Interviewer: The target is a cupin domain-containing protein from Actinomycetota: MGATLYELAPDAPETRMHMHFGAEEMFFVLSGRPLFRNQQGNEELAPGDFVFCPEGRAGLHTFSNPTEEPAQILAISAGSFPDVVAYPEHGYAWVATRDPDPELLARGGDPGIIARFEIPIE

The starting binder is a nanobody, numbered sequentially rather than by an antibody scheme: QVQLVESGGGLVQSGDSLRLSCTASGRSISNLPVGWYRQAPGKRRELVADILPSGGAVYADSVKGRFTISRDNTKDTVYLQMNSLKPEDTAVYYCNAFDEALNKGYWGKGTQVTVSS

Structure prediction before any mutation:
Amino acid sequence: MGATLYELAPDAPETRMHMHFGAEEMFFVLSGRPLFRNQQGNEELAPGDFVFCPEGRAGLHTFSNPTEEPAQILAISAGSFPDVVAYPEHGYAWVATRDPDPELLARGGDPGIIARFEIPIE
Amino acid sequence: QVQLVESGGGLVQSGDSLRLSCTASGRSISNLPVGWYRQAPGKRRELVADILPSGGAVYADSVKGRFTISRDNTKDTVYLQMNSLKPEDTAVYYCNAFDEALNKGYWGKGTQVTVSS
């Protein structure tokens, strides 16, 4: 299980729309009014709001902050490796592992991402 | 921290070409996906093209066949060759390097492209 604090500046554009096939995510708004977009469309969130992004296409999501105030979002994730993360709007996906190859680490490679591949762009 | 600097924008006429450059400093972007985005007045920022570290590229439908994204990892630079420019291509063009592990994008300050009819 992991937790990451995202800070979105005023007028921040969308992050990359993505979905996980090996993890699920929850997002808790700490401050500001970020814009959440999924397959159902856009939704402005407020402090105290939660959104849940299950694994797979049902969890496809991105955030932006089209406001004059910063926003803070706590992301909580749970899942297992290997994970596959797809970016349909960017036409690719990647595979990550928990046990990165020690030889990749010695060569300065990204120890979590072991492959990238193209998918149909949407 | 990575800093991205876009250059190559300007005022041109319909049908002209421009080449934009995005150069990184602070940290290398050679192992990150890098995209070009644009934002016209009153519109949302939209993806124009994206290039993977391996060189695989994708394009928005509106620019396919006219624009080419490329990278030179020895210079930590990503290019956008824009041919057959139209007034609809008028926008501020932004470079974005995306750290997948952190789900974090690094943005440049943008370069203006204006295409007169």

Where does it sit?

Designer: Across strands and loops. Its CDR3 loop meets target Arg16, Tyr87, Tyr92, Trp94, Ile113 and Arg116. CDR1 also reaches Arg116, while CDR2 and the framework meet target His90. All structures and binding changes here are computed predictions, not observations.

Interviewer: Is the binder weaker or stronger with p.Tyr59Met and p.Phe98Met?

Designer: Tyr59 grazes target Ile121, and Phe98 rests on target Arg16 and Tyr87. The prediction is weaker, so the start remains the working design. Met98 loses Tyr87, suggesting a ring fits better, though neither mutation is isolated.

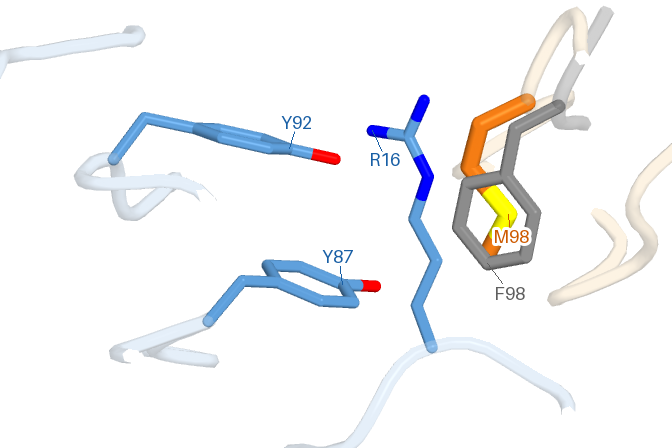
p.Phe98Met near target Arg16, Tyr87 and Tyr92, with the old side chain gray, the new orange and target residues blue. These views use one predicted model apiece and draw its polar contacts as dashes; the text follows the consensus of the predictions, so the two can differ.

Interviewer: What do p.Phe98Tyr and p.Glu100Asp do to binding?

Designer: Phe98 has those same partners; Glu100 touches target Tyr92, Trp94 and Ile113 and salt-bridges Arg116. Predicted binding strengthens, and both are kept. Tyr98 hydrogen-bonds to the target's Arg16 backbone, while Asp100 retains the bridge and bonds through its backbone to target Tyr87. Either new bond may help.

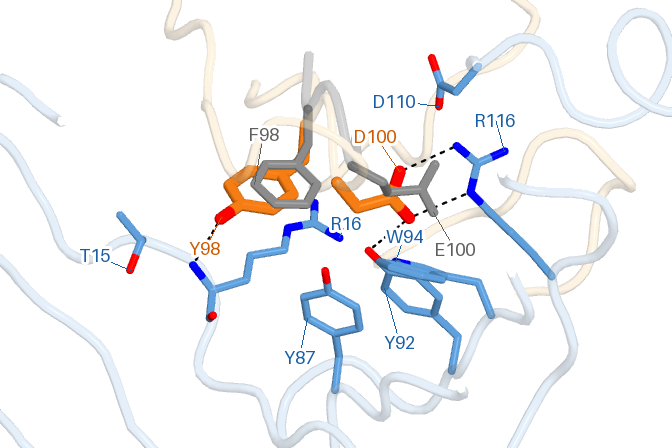
p.Phe98Tyr and p.Glu100Asp near target Arg16, Tyr87, Tyr92 and Arg116.

Interviewer: How does the variant with p.Leu32Arg and p.Gly56Asn stack up?

Designer: Leu32 skims target Asp110, and Gly56 target Glu118. It is predicted far behind the working design. Arg32 gains a salt bridge to Asp110 and Asn56 a hydrogen bond to Glu118, but CDR3 loses contact with target Ile113, which may matter more.

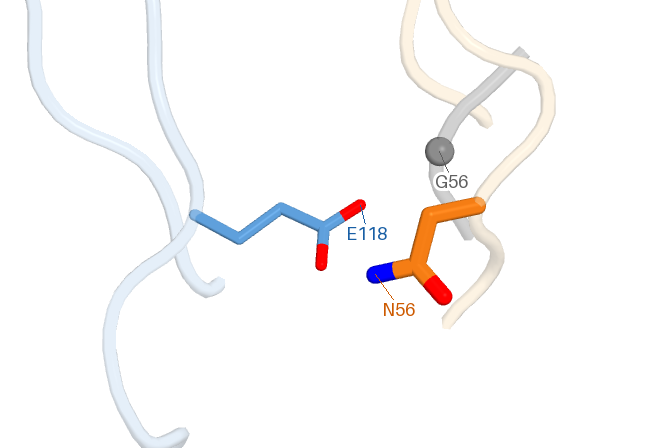
p.Gly56Asn beside target Glu118.

Interviewer: Weaker or stronger with p.Gly35Leu and p.Asn96Pro?

Designer: Gly35 lightly touches target Arg16, and Asn96 hydrogen-bonds to it. Far weaker, by prediction. No reliable pose emerges, so I can only infer that leucine crowds the site or proline disturbs the backbone.

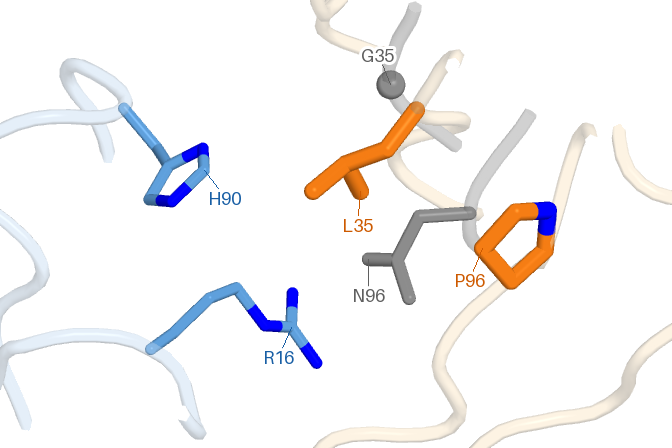
p.Gly35Leu and p.Asn96Pro with target Arg16 and His90.

Interviewer: What follows from p.Pro33Trp and p.Tyr59Trp?

Designer: Pro33 lies against target Tyr92 and Arg116; Tyr59 grazes target Ile121. Modelled binding becomes much weaker. Trp59 has no lasting partner. Trp33 reaches target Arg16, Tyr87 and His90, but the binder shifts and loses hydrogen bonds to His90 and Arg116, perhaps because the ring is too large.

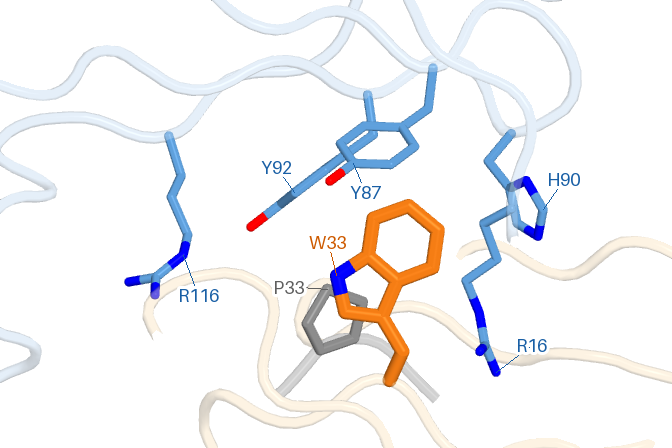
p.Pro33Trp among target Arg16, Tyr87, His90, Tyr92 and Arg116.

Interviewer: Where do p.Ala101Leu and p.Asn103Asp place the binder?

Designer: Ala101 contacts target Ile113, and Asn103 brushes target Tyr6, Thr15 and His18. The variant is predicted ahead and becomes the working design. Leu101 spans target Trp94, Arg107 and Ile113, plausibly burying more nonpolar surface. Asp103 stays peripheral, though its charge could contribute.

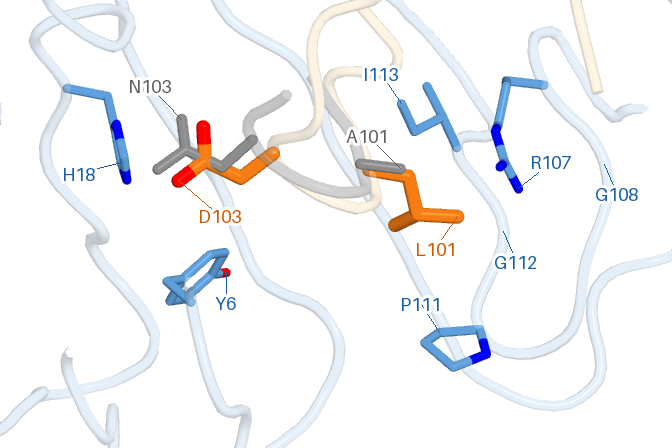
p.Ala101Leu and p.Asn103Asp near target Tyr6, His18, Arg107 and Ile113.

Interviewer: Stronger or weaker with p.Leu32Tyr and p.Asp100Glu?

Designer: Leu32 now has no stable partner; Asp100 engages target Tyr87, Tyr92, Trp94 and Arg116. Neither: predicted binding is about level, so the working design stands. Tyr32 finds no partner either. Glu100 trades the Tyr87 bond for packing against target Tyr92 and Ile113 and keeps the salt bridge, so either acid seems to serve.

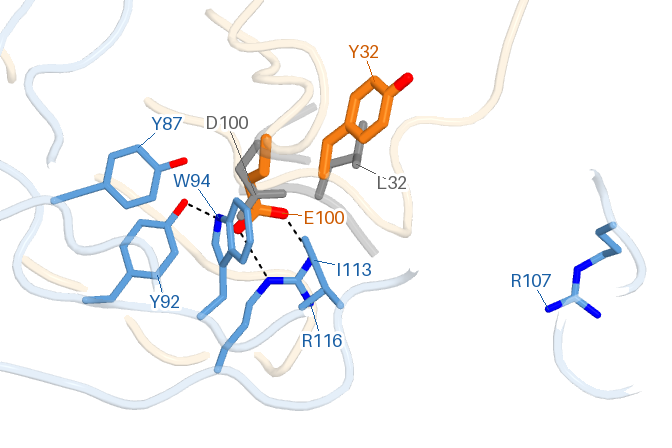
p.Leu32Tyr and p.Asp100Glu near target Tyr92, Trp94, Arg107 and Arg116.

Interviewer: What effect do p.Asn31Gly and p.Asp103Asn have?

Designer: Asn31's backbone bonds to target Arg116; Asp103 skims target Tyr6, Thr15 and His18. Computed binding falls sharply. Both positions keep similar contacts, yet packing elsewhere on target Pro13, His90 and Ile121 is lost. Glycine's flexibility or the missing charge might be responsible.

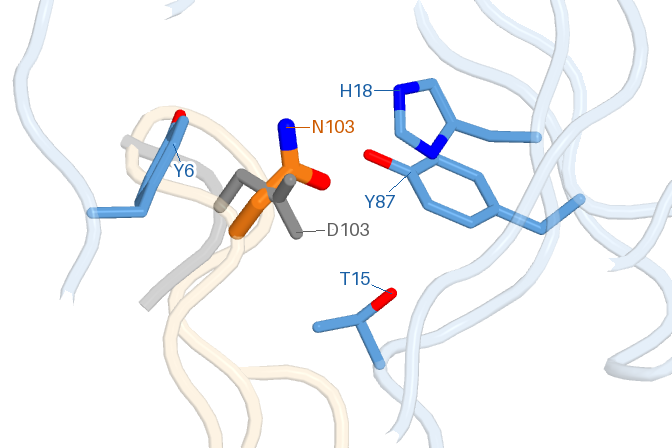
p.Asp103Asn near target Tyr6, Thr15, His18 and Tyr87.

Interviewer: How does p.Pro33Tyr with p.Tyr98Asn compare?

Designer: Pro33 touches target Tyr92; Tyr98 lies on target Arg16 and Tyr87, hydrogen-bonding to the latter. It is predicted far behind. There is no trustworthy pose to interpret, but bulk at 33 and ring loss at 98 both echo earlier setbacks.

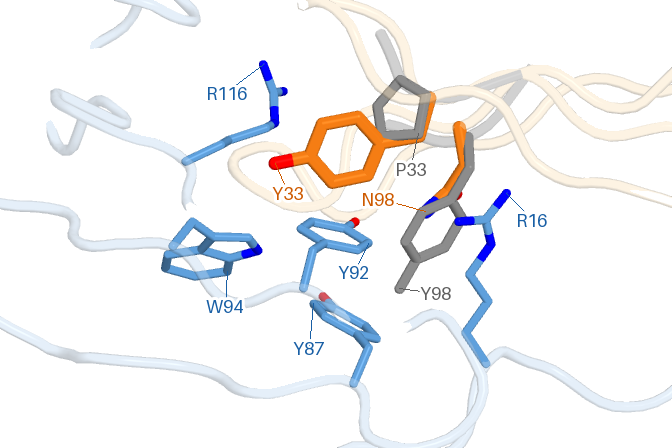
p.Pro33Tyr and p.Tyr98Asn laid onto the earlier design's pose, with target Arg16, Tyr87 and Tyr92.

Interviewer: Weaker or stronger with p.Asn31Val and p.Asp103Tyr?

Designer: Asn31 holds target Arg116 by a backbone bond, and Asp103 has only its glancing contacts. Much weaker, the prediction says. Val31 keeps that bond and touches target Asp110; Tyr103 meets target His18, His20 and Trp94. Binder Tyr98 loses its bond to target Tyr87, but the contacts don't readily explain so large a drop.

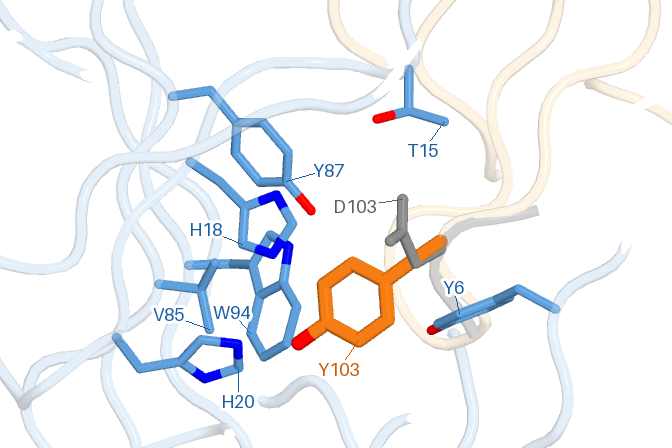
p.Asp103Tyr near target His18, His20 and Trp94.

Interviewer: What happens with p.Val58Asp and p.Leu101Ile?

Designer: Val58 sits against target Ile121, and Leu101 against target Trp94, Arg107 and Ile113. Binding is expected to weaken greatly. Asp58 puts a charge beside nonpolar Ile121, while Ile101, branching nearer the backbone, exchanges Trp94 and Arg107 for target Gly112. Either could be costly.

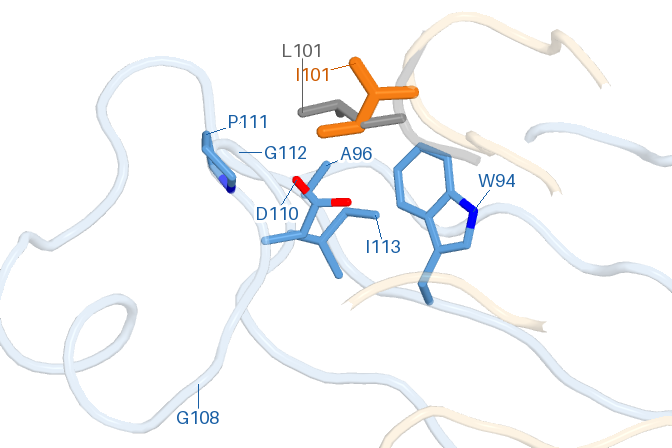
p.Leu101Ile near target Trp94, Gly112 and Ile113.

Interviewer: How do p.Asn31Asp, p.Gly56Ser and p.Asp100Glu together measure up?

Designer: Asn31 and Asp100 both engage target Arg116, Asp100 also meets the target's aromatic patch, and Gly56 grazes target Glu118. The variant comes out ahead in prediction, and all three carry forward. Asp31 adds contact with target Arg107, a complementary charge, Ser56 hydrogen-bonds to Glu118, and Glu100 reaches target Ile113. Glu100 appeared in a level variant, which hints at the other two without isolating either.

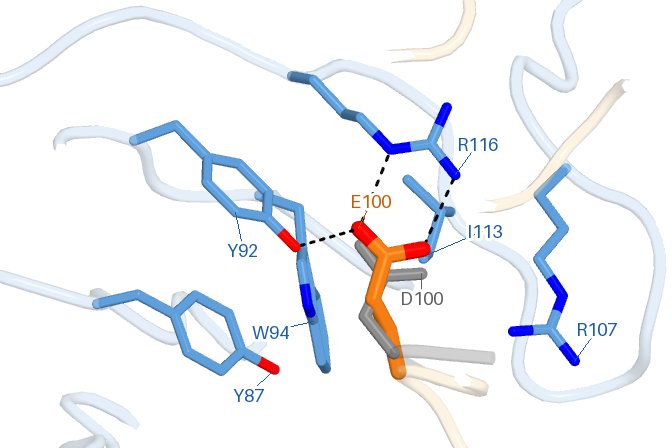
p.Asp100Glu near target Tyr92, Trp94, Ile113 and Arg116.

Interviewer: Stronger or weaker with p.Asp50Asn and p.Leu101Phe?

Designer: Asp50 salt-bridges target Arg16 and touches His90; Leu101 contacts target Arg107 and Ile113. Weaker, as modelled. Phe101 adds target Trp94 and Pro111, but Asn50 keeps only a hydrogen bond to Arg16. Losing the charge pair may outweigh the extra packing.

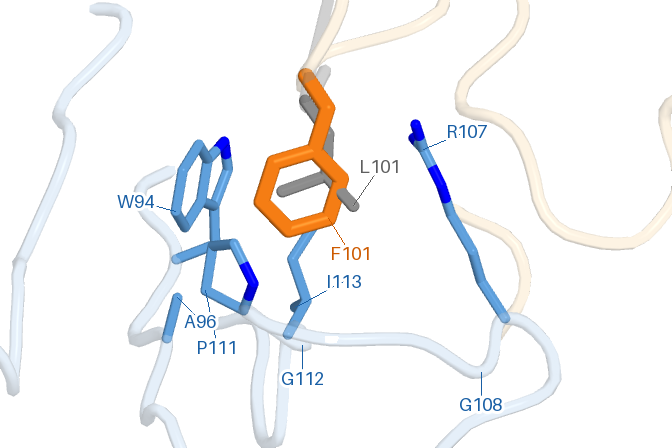
p.Leu101Phe near target Trp94, Arg107, Pro111 and Ile113.

Interviewer: What consequence do p.Leu102Pro and p.Asp103Ser have?

Designer: Leu102 brushes target Tyr6; Asp103 now rests on it and hydrogen-bonds to target Thr15. Predicted binding becomes far weaker. Pro102 has no steady partner, Ser103 only grazes Tyr6, and the pose moves, breaking binder Asp99's salt bridge to target Arg107. Proline may reshape CDR3, or the acid may be missed.

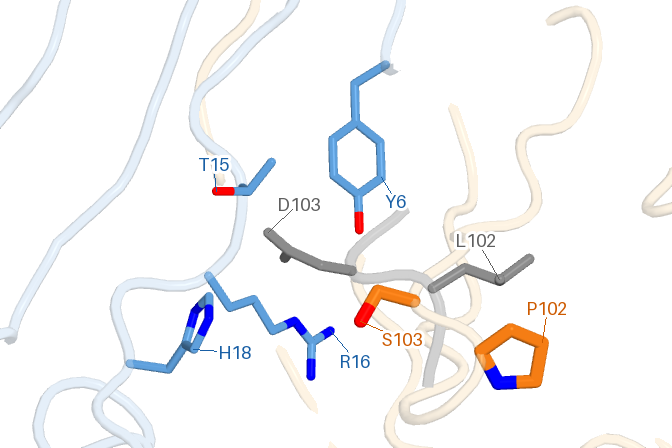
p.Leu102Pro and p.Asp103Ser near target Tyr6, Thr15 and His18.

Interviewer: How does p.Val58Ser with p.Leu101Tyr fare against the working design?

Designer: Val58 covers target Ile121, and Leu101 target Arg107 and Ile113. It is predicted to trail by a wide margin. Ser58 scarcely reaches Ile121, and Tyr101 leaves those partners to hydrogen-bond with target Asp110. Lost nonpolar packing is a likely cause.

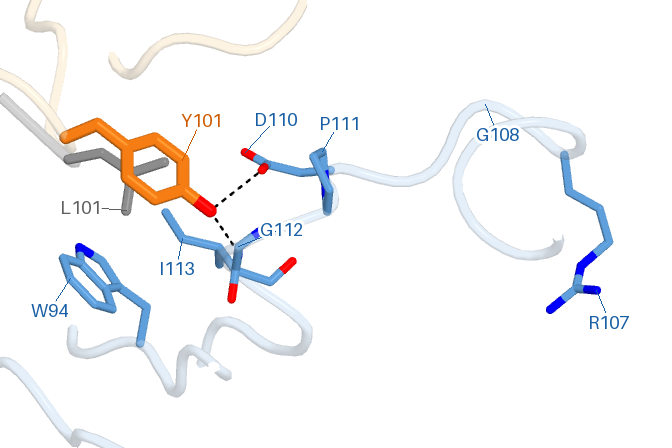
p.Leu101Tyr near target Arg107, Asp110 and Ile113.

Interviewer: Weaker or stronger with p.Glu100Ile and p.Asp103His?

Designer: Glu100 bonds to target Tyr92 and Arg116; Asp103 contacts target Tyr6 and Thr15. Far weaker in prediction. His103 hydrogen-bonds to target Tyr6 and His18, but Ile100 keeps only packing against target Trp94 and Ile113, and the binder shifts. Removing the acids probably costs it an anchor.

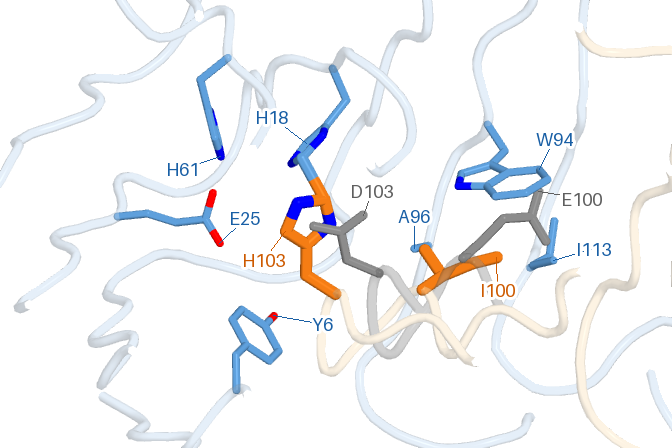
p.Glu100Ile and p.Asp103His near target Tyr6, His18, Trp94 and Ile113.

Interviewer: Which design is best overall?

Designer: The one carrying p.Asn31Asp, p.Gly56Ser, p.Phe98Tyr, p.Ala101Leu and p.Asn103Asp, with Glu100 restored. It is predicted to bind far better than the start, with a confidently modelled interface: QVQLVESGGGLVQSGDSLRLSCTASGRSISDLPVGWYRQAPGKRRELVADILPSGSAVYADSVKGRFTISRDNTKDTVYLQMNSLKPEDTAVYYCNAYDELLDKGYWGKGTQVTVSS

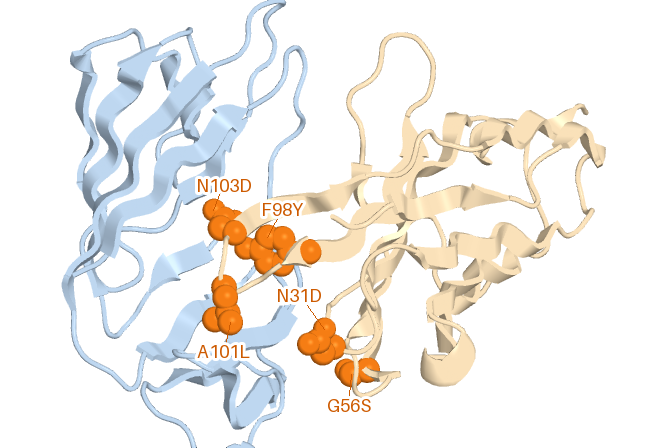
The final complex, target pale blue and binder pale orange, with side chains that differ from the start as orange spheres.

Interviewer: What does this target want from a binder?

Designer: The predictions favor acids facing its arginines: binder Asp50 at Arg16, Asp31 and Asp99 at Arg107, and either acid at 100 for Arg116. They favor binder Tyr98 against target Arg16 and Tyr87, and nonpolar Leu101 and Val58 against target Ile113 and Ile121 respectively. At the edges, binder Ser56 and Asp103 offer hydrogen bonds to target Glu118 and Thr15, while framework Tyr37 holds target His90.

Because the mutations come in groups, individual blame is uncertain. Still, the predictions disfavor large rings at binder position 33, prolines at 96 or 102, polar replacements at 58, and removing the ring at 98 or the acids at 50, 100 and 103. New contacts often fail to pay when established ones are lost.